# Designing a minibinder against a DUF3019 protein

The target is the DUF3019 domain-containing protein from Marinicella sediminis.

Target sequence: MWQPLLWAQQPDTADQGVKLIIKPHICVAPRGESSCISWIDVFWESDQATDLCLYVSEQDQSLKCWQQQLAGSHRHHVTLINNLDFWLASIQNNTLLARSTVKFAALQPHRKHNRRRNALPWSFQNP

Starting binder sequence: GPPSPEQLAAERAESRRLMAEARRLIREYPESADDEEEGLLENMALLIRLMREYADDPASMRQFRRLLRATIARLRARRAAQ

Co-folded model of the target and the binder:
Amino acid sequence: MWQPLLWAQQPDTADQGVKLIIKPHICVAPRGESSCISWIDVFWESDQATDLCLYVSEQDQSLKCWQQQLAGSHRHHVTLINNLDFWLASIQNNTLLARSTVKFAALQPHRKHNRRRNALPWSFQNP
Amino acid sequence: GPPSPEQLAAERAESRRLMAEARRLIREYPESADDEEEGLLENMALLIRLMREYADDPASMRQFRRLLRATIARLRARRAAQ
Repeated sequence: MWQPLLWAQQPDTADQGVKLIIKPHICVAPRGESSCISWIDVFWESDQATDLCLYVSEQDQSLKCWQQQLAGSHRHHVTLINNLDFWLASIQNNTLLARSTVKFAALQPHRKHNRRRNALPWSFQNP
Repeated sequence: GPPSPEQLAAERAESRRLMAEARRLIREYPESADDEEEGLLENMALLIRLMREYADDPASMRQFRRLLRATIARLRARRAAQ
């Protein structure tokens, strides 16, 4: 199977017929915290019965595998300190079928000094 | 289970209400705000940008509403104590 010409620039390709959905797409650490703790819901679906495993960039071992399924889901508990990648790979040939990223962001920590030199007027005028 | 269309509509309305309240607080920003208050206002501005960028992601929006409510509440409590 080959990618349609419109899809050549996208590594998560529909030419494999596999769609990966991750919720939420971003995790924001609360004020004063350096990490974000979240349950990540992962869903996938395929046009045809597929043998695949789900992976996450924080570990080498797969999170879950499915054989001859059209869809699947998994909840993964994470503590994010940076962006976290999830992907699906074929069991037989380890082909990347779909990939997605949970982004990490943090709110500004509480500070008692040296925060007055800032660009807050810029931020406030263009929210 | 997944939220109903009615629940999603209510959540979008709550997001609009919270963003409007945060924008009002930012516009009322006093020249004499201390470092803590400035940080809270900066976080409100960041959350508004994230809520616009991820508007189609309900799970992310739930997290942003929670953080924005907490940030607003902290600012209001701080001002009331002064």

All structures and outcomes here are computed predictions rather than measurements, so real binding may differ.

## A binder loop and the surface around target Ile26

What does Pro30Ala do in a loop of the binder?

It is predicted to be harmless, but brings no gain, so the starting design remains the baseline. Neither proline nor alanine makes a lasting contact with the target, which suggests that the interface does not depend on proline's rigid ring here.

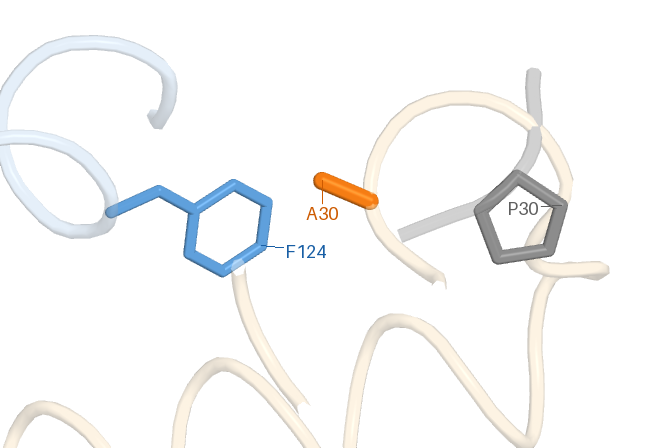
Pro30Ala is shown with target Phe124, with the old side chain in gray, the new one in orange and the target in blue. Dashes in these pictures mark polar contacts in a single prediction; only those that persist from model to model count as bonds in the text.

How does Phe64Leu, in the binder's helix 3, affect binding?

Predicted affinity increases, and this variant becomes the baseline. Phenylalanine rests against target Ile26 and Val28, whereas leucine only grazes Val28. Binder Leu50 now meets target Ile26, and binder Ser60 hydrogen-bonds to that residue's backbone, although binder Gln63 loses its packing against Val28. The smaller side chain may let its neighbours settle closer to the target.

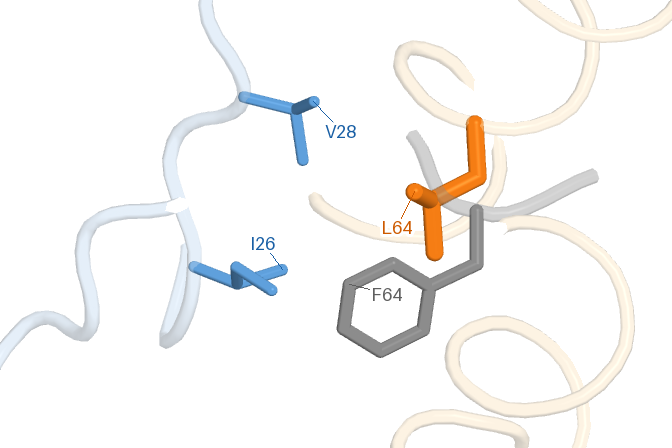
Phe64Leu is shown with target Ile26 and Val28.

What follows when Tyr54Trp enlarges an aromatic side chain in the binder's helix 2?

The modelled interaction gets weaker. Tryptophan keeps tyrosine's contacts with target His25 and Ile26 and reaches Lys103, while binder Ile48 meets target Pro127. However, the binder shifts on the target, perhaps because the larger ring fits the original arrangement less well.

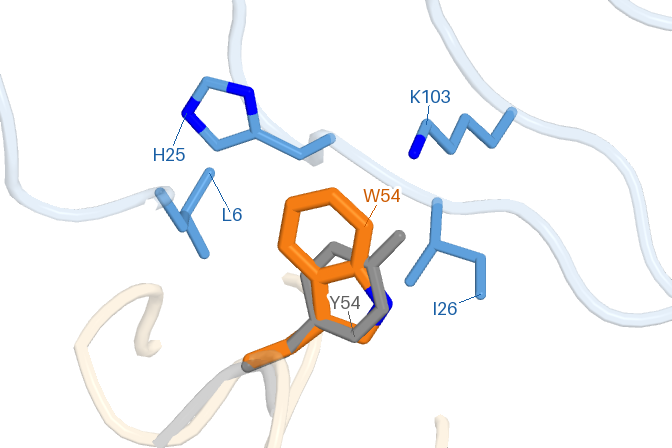
Tyr54Trp is shown with target Leu6, His25, Ile26 and Lys103.

And if Tyr54Gln puts a polar amide at the same position?

This variant is predicted to bind far more weakly. Glutamine holds on to target Ile26 but loses His25. Salt bridges appear from binder Glu42 to target Lys112 and from binder Glu53 to target Lys103, yet they apparently cannot replace the ring's broad packing surface.

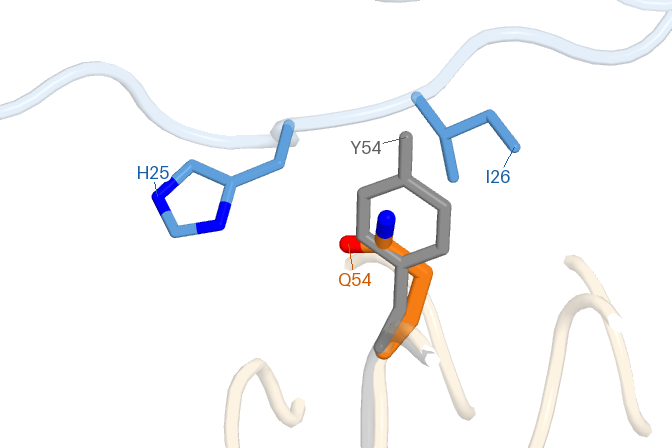
Tyr54Gln is shown with target His25 and Ile26.

How does Leu64Met, in helix 3, compare with the baseline?

Predicted affinity is about the same, so leucine stays. Methionine lies more fully against target Val28, and binder Gln63 regains its packing there. Both leucine and methionine are medium-sized and nonpolar, which may matter more than the extent of their direct contact.

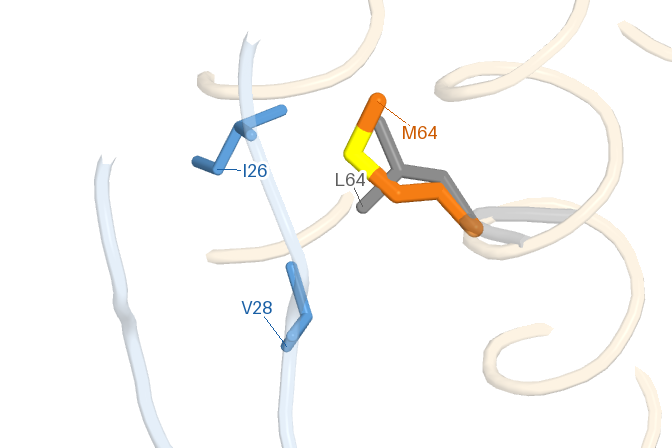
Leu64Met is shown with target Ile26 and Val28.

## Along the binder's helices 2 and 3

What comes of shortening a helix 3 side chain with Leu67Val?

The change is predicted to impair binding severely. Leucine spans target Val28 and Pro30, but valine reaches only Val28. Binder Glu53 and Tyr54 pick up contacts with target Lys103 without rescuing the variant, so leucine's reach across this nonpolar patch probably matters.

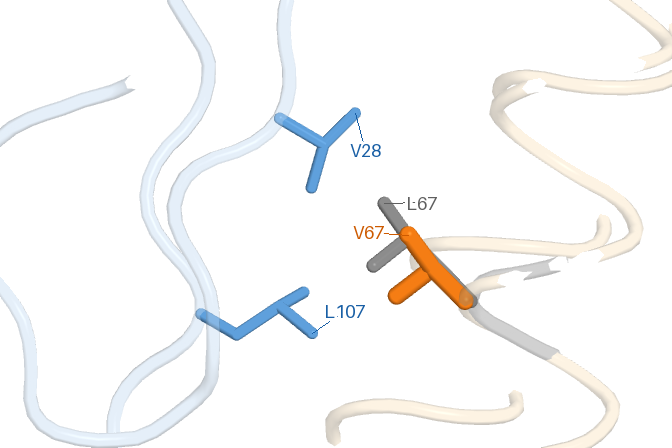
Leu67Val is shown with target Val28 and Leu107.

How does the binder respond to Leu47Pro within helix 2?

Predicted affinity decreases sharply. Leucine sits against target Leu107, while the proline variant cannot be placed reliably on the target. Losing that hydrophobic contact is a plausible cause, and proline, which lacks a backbone amide hydrogen, may also distort the helix.

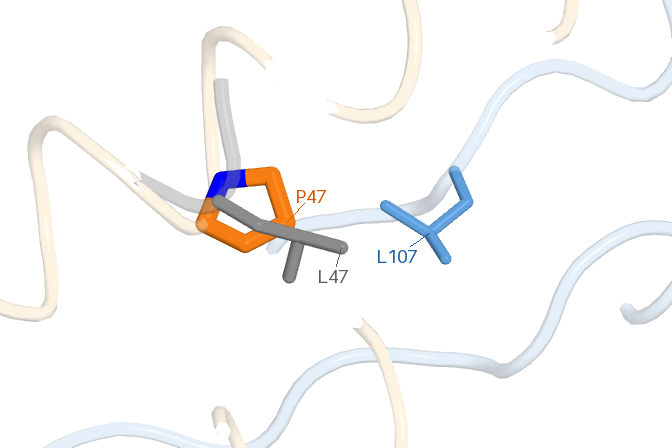
Leu47Pro is overlaid on the baseline's pose, with target Leu107.

Does Glu38Asp, a shorter acid in helix 2, make a difference?

The modelled interaction is essentially unchanged, and Glu38 is retained. Glutamate has no persistent partner in this baseline, whereas aspartate forms a salt bridge with target Arg117. Such pairs often add little when water competes for the charges, which may be the case here.

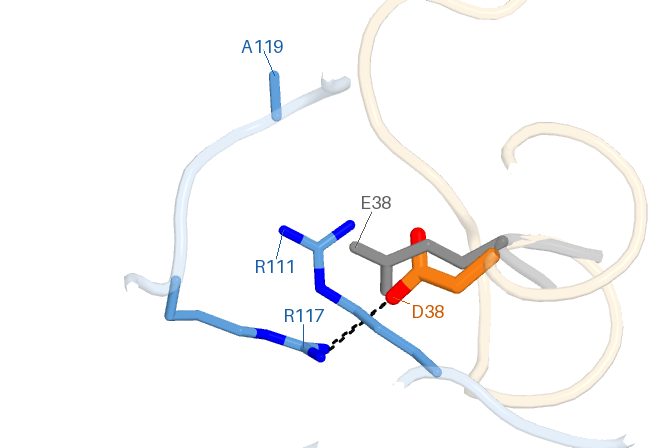
Glu38Asp is shown with target Arg111, Arg117 and Ala119.

What happens when Asn43Lys brings a positive charge into helix 2?

It is predicted to be very harmful. Asparagine nestles against target Leu107 and hydrogen-bonds to the backbone of target Gln108. With lysine, no dependable bound arrangement emerges. A long, charged side chain probably cannot reproduce the short amide's geometry.

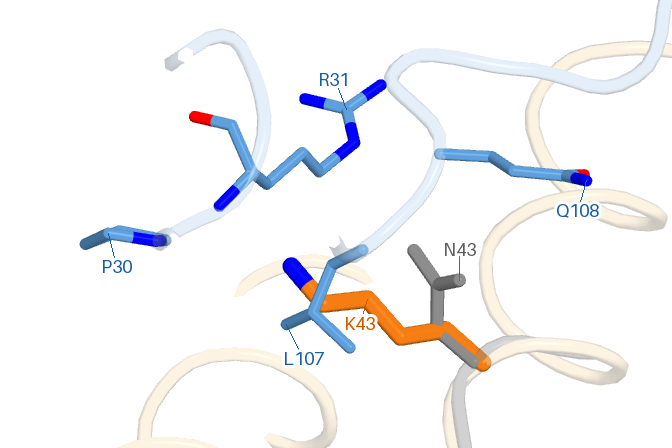
Asn43Lys is overlaid on the baseline's pose, with target Pro30, Arg31, Leu107 and Gln108.

How does Tyr54Val, a small branched replacement in helix 2, fare?

It is predicted to bind more weakly. Valine loses target His25 and only brushes Ile26, although binder Glu42 gains target Leu120 and binder Glu53 pairs with target Lys103. Taken with tryptophan and glutamine, this suggests that both tyrosine's size and its largely nonpolar ring suit the site.

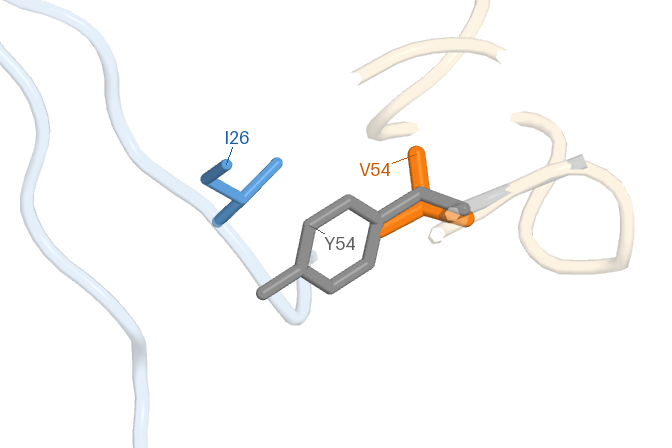
Tyr54Val is shown with target Ile26.

What is the effect of Asn43Gln, which keeps the amide but adds a carbon?

The modelled interaction gets much weaker. Glutamine still touches target Leu107 and also reaches Arg31, but the hydrogen bond to the target's Gln108 backbone disappears and the binder moves. Hydrogen bonds depend on distance and angle, so the extra length probably misplaces the amide.

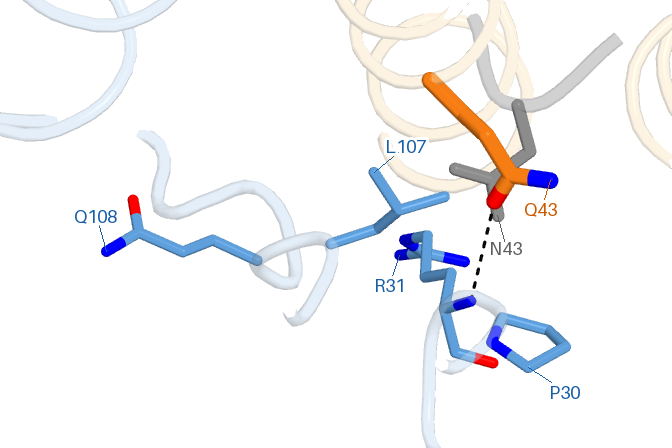
Asn43Gln is shown with target Pro30, Arg31, Leu107 and Gln108.

What does adding a ring to helix 3 through Thr71Tyr do?

Predicted affinity decreases greatly. Threonine has no stable target contact. Tyrosine reaches target Leu107, but the binder is repositioned and its Leu67 leaves target Pro30. The added bulk seems to make its new contact at the expense of the existing fit.

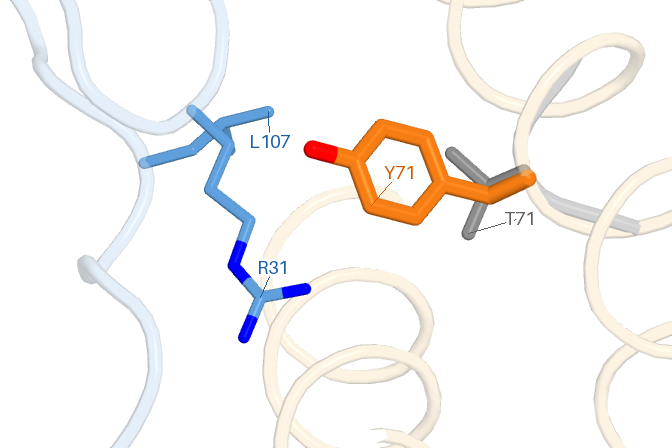
Thr71Tyr is shown with target Arg31 and Leu107.

What about Leu47Ser, which puts a small polar group in helix 2?

This variant is predicted to bind much more weakly. Where leucine covered target Leu107, serine leaves the binder's placement uncertain. Serine disturbs helices less than proline does, so their shared outcome points to a need for leucine's hydrophobic bulk.

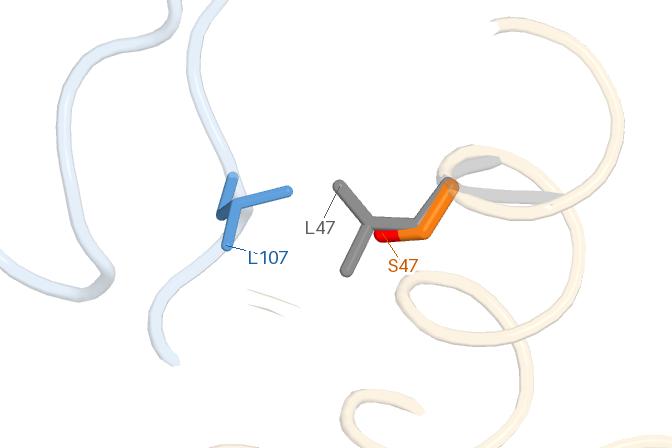
Leu47Ser is overlaid on the baseline's pose, with target Leu107.

## Helix 3 beside target Val28

How does exchanging an amide for a hydrocarbon with Gln63Leu play out?

It is predicted to impair binding strongly. Glutamine hydrogen-bonds to the backbone of target Ile26 and Val28 and leans on Cys27, while leucine merely skims these residues. Binder Leu67 also loses target Pro30, though binder Tyr54 gains target Lys103. The target strand's backbone appears to need a polar partner, even among hydrophobic side chains.

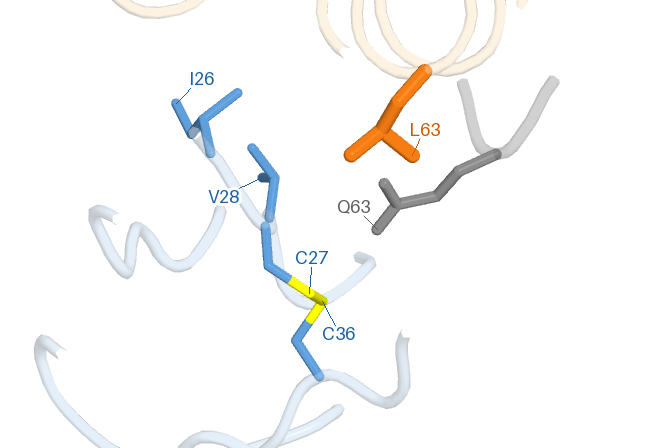
Gln63Leu is shown with target Ile26, Cys27, Val28 and Cys36.

What results from introducing a charge with Leu64Lys?

Predicted affinity falls steeply, and the complex can no longer be modelled with confidence. Although leucine makes only light contact with target Val28, its surroundings are probably too nonpolar for a charge, which could disturb either the interface or the binder's own packing.

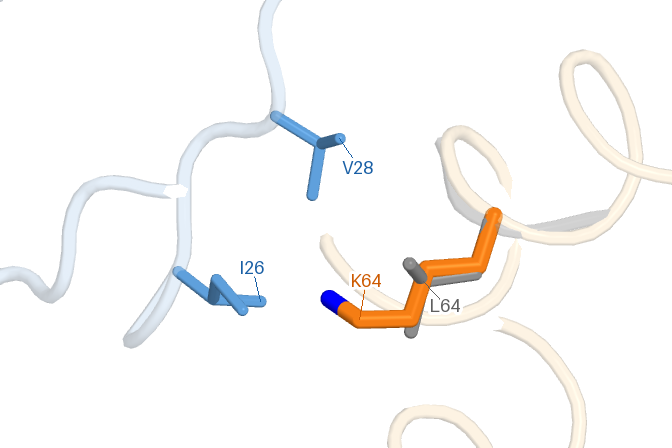
Leu64Lys is overlaid on the baseline's pose, with target Ile26 and Val28.

And what of Leu64Val, which stays nonpolar but is smaller?

The change is predicted to be harmful. Like leucine, valine just grazes target Val28, while binder Glu38 gains a salt bridge with target Arg117 and binder Ala45 meets target Phe124. These contacts do not explain the loss. Valine may fill the space less well or suit the helix less.

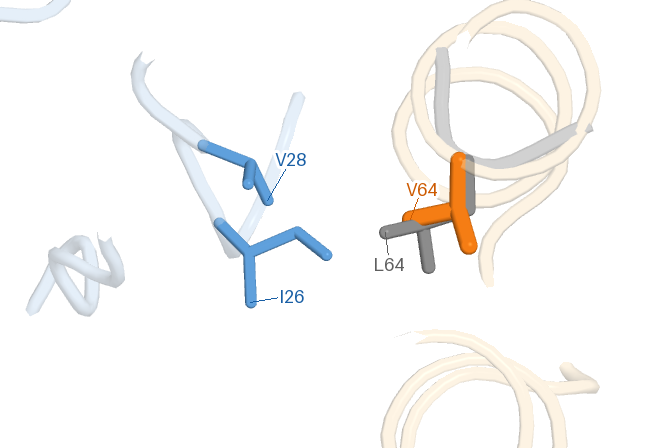
Leu64Val is shown with target Ile26 and Val28.

## Helix 2 beside target Leu107 and the adjoining loop

What does Asp35Tyr do by trading an acid for an aromatic ring?

Predicted affinity holds about level, so Asp35 stays. Aspartate lies against target Arg111, whereas tyrosine meets target His110, Lys112 and Arg115. The binder shifts, and its Gln63 regains packing against target Val28. This target loop seems able to accommodate either side chain.

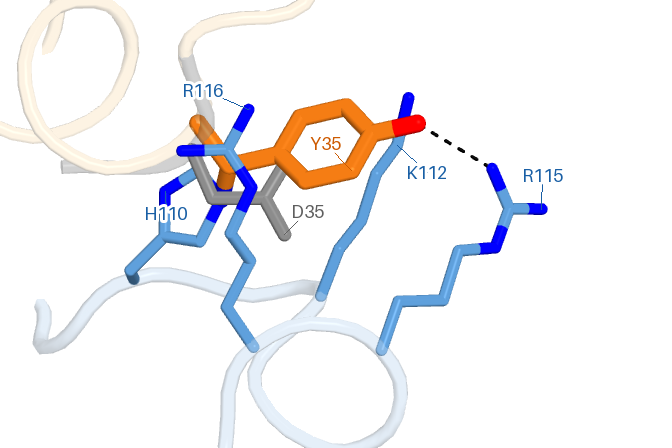
Asp35Tyr is shown with target His110, Lys112, Arg115 and Arg116.

How does Leu46Tyr, farther along helix 2, affect the complex?

The variant is predicted to bind more tightly and becomes the baseline. Leucine only brushes target Ala106 and Leu107, but tyrosine settles against Leu107, and binder Ile48 gains contact with target Pro127. The ring plausibly fills space that leucine left loosely occupied.

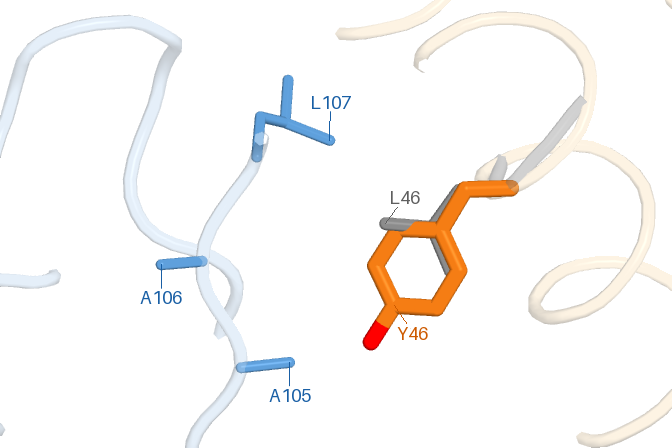
Leu46Tyr is shown with target Ala105, Ala106 and Leu107.

With Tyr46 in the binder, what does Asn43Gln do?

Once again, the modelled interaction gets far weaker, and asparagine stays. Glutamine contacts target Arg31 and Leu107 but lacks asparagine's hydrogen bond to the Gln108 backbone. Binder Asp35 and Glu42 also lose target Arg111, and binder Glu36 loses its hydrogen bond to target His110. The same result in both backgrounds supports a strict length preference.

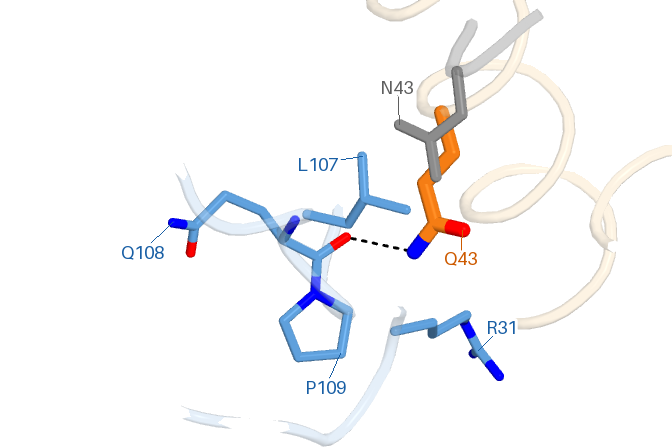
Asn43Gln is shown with target Arg31, Leu107, Gln108 and Pro109.

## The interface as a whole

The best design carries Phe64Leu and Leu46Tyr, and it is predicted to bind far more tightly than the starting binder.

Final binder sequence: GPPSPEQLAAERAESRRLMAEARRLIREYPESADDEEEGLLENMAYLIRLMREYADDPASMRQLRRLLRATIARLRARRAAQ

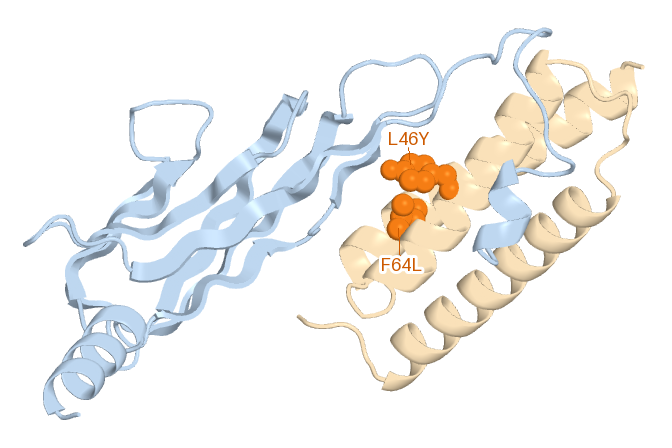
The final complex has the target in pale blue and the binder in pale orange, with the side chains from Leu46Tyr and Phe64Leu as orange spheres.

The predictions favor precise hydrogen bonds to the target's backbone, surrounded by well-fitted hydrophobic packing. Binder Asn43 offers a short amide to target Gln108, and binder Gln63 offers a longer one to target Ile26 and Val28. Around them, the preferred binder residues are Tyr46 and Leu47 against target Leu107, Tyr54 against target His25 and Ile26, and Leu67 across target Val28 and Pro30. Binder position 64 does best with a medium-sized nonpolar side chain, either leucine or methionine. Binder positions 30, 35 and 38 tolerate the replacements tried, with no predicted gain.

In the binder, the predictions argue against lengthening Asn43, removing the amide of Gln63, shortening Leu67 or replacing Tyr54 with tryptophan, glutamine or valine. They also disfavor proline or serine at 47, lysine or valine at 64, and a bulky ring at 71. Above all, they favor preserving the backbone hydrogen bonds and central packing over collecting extra salt bridges.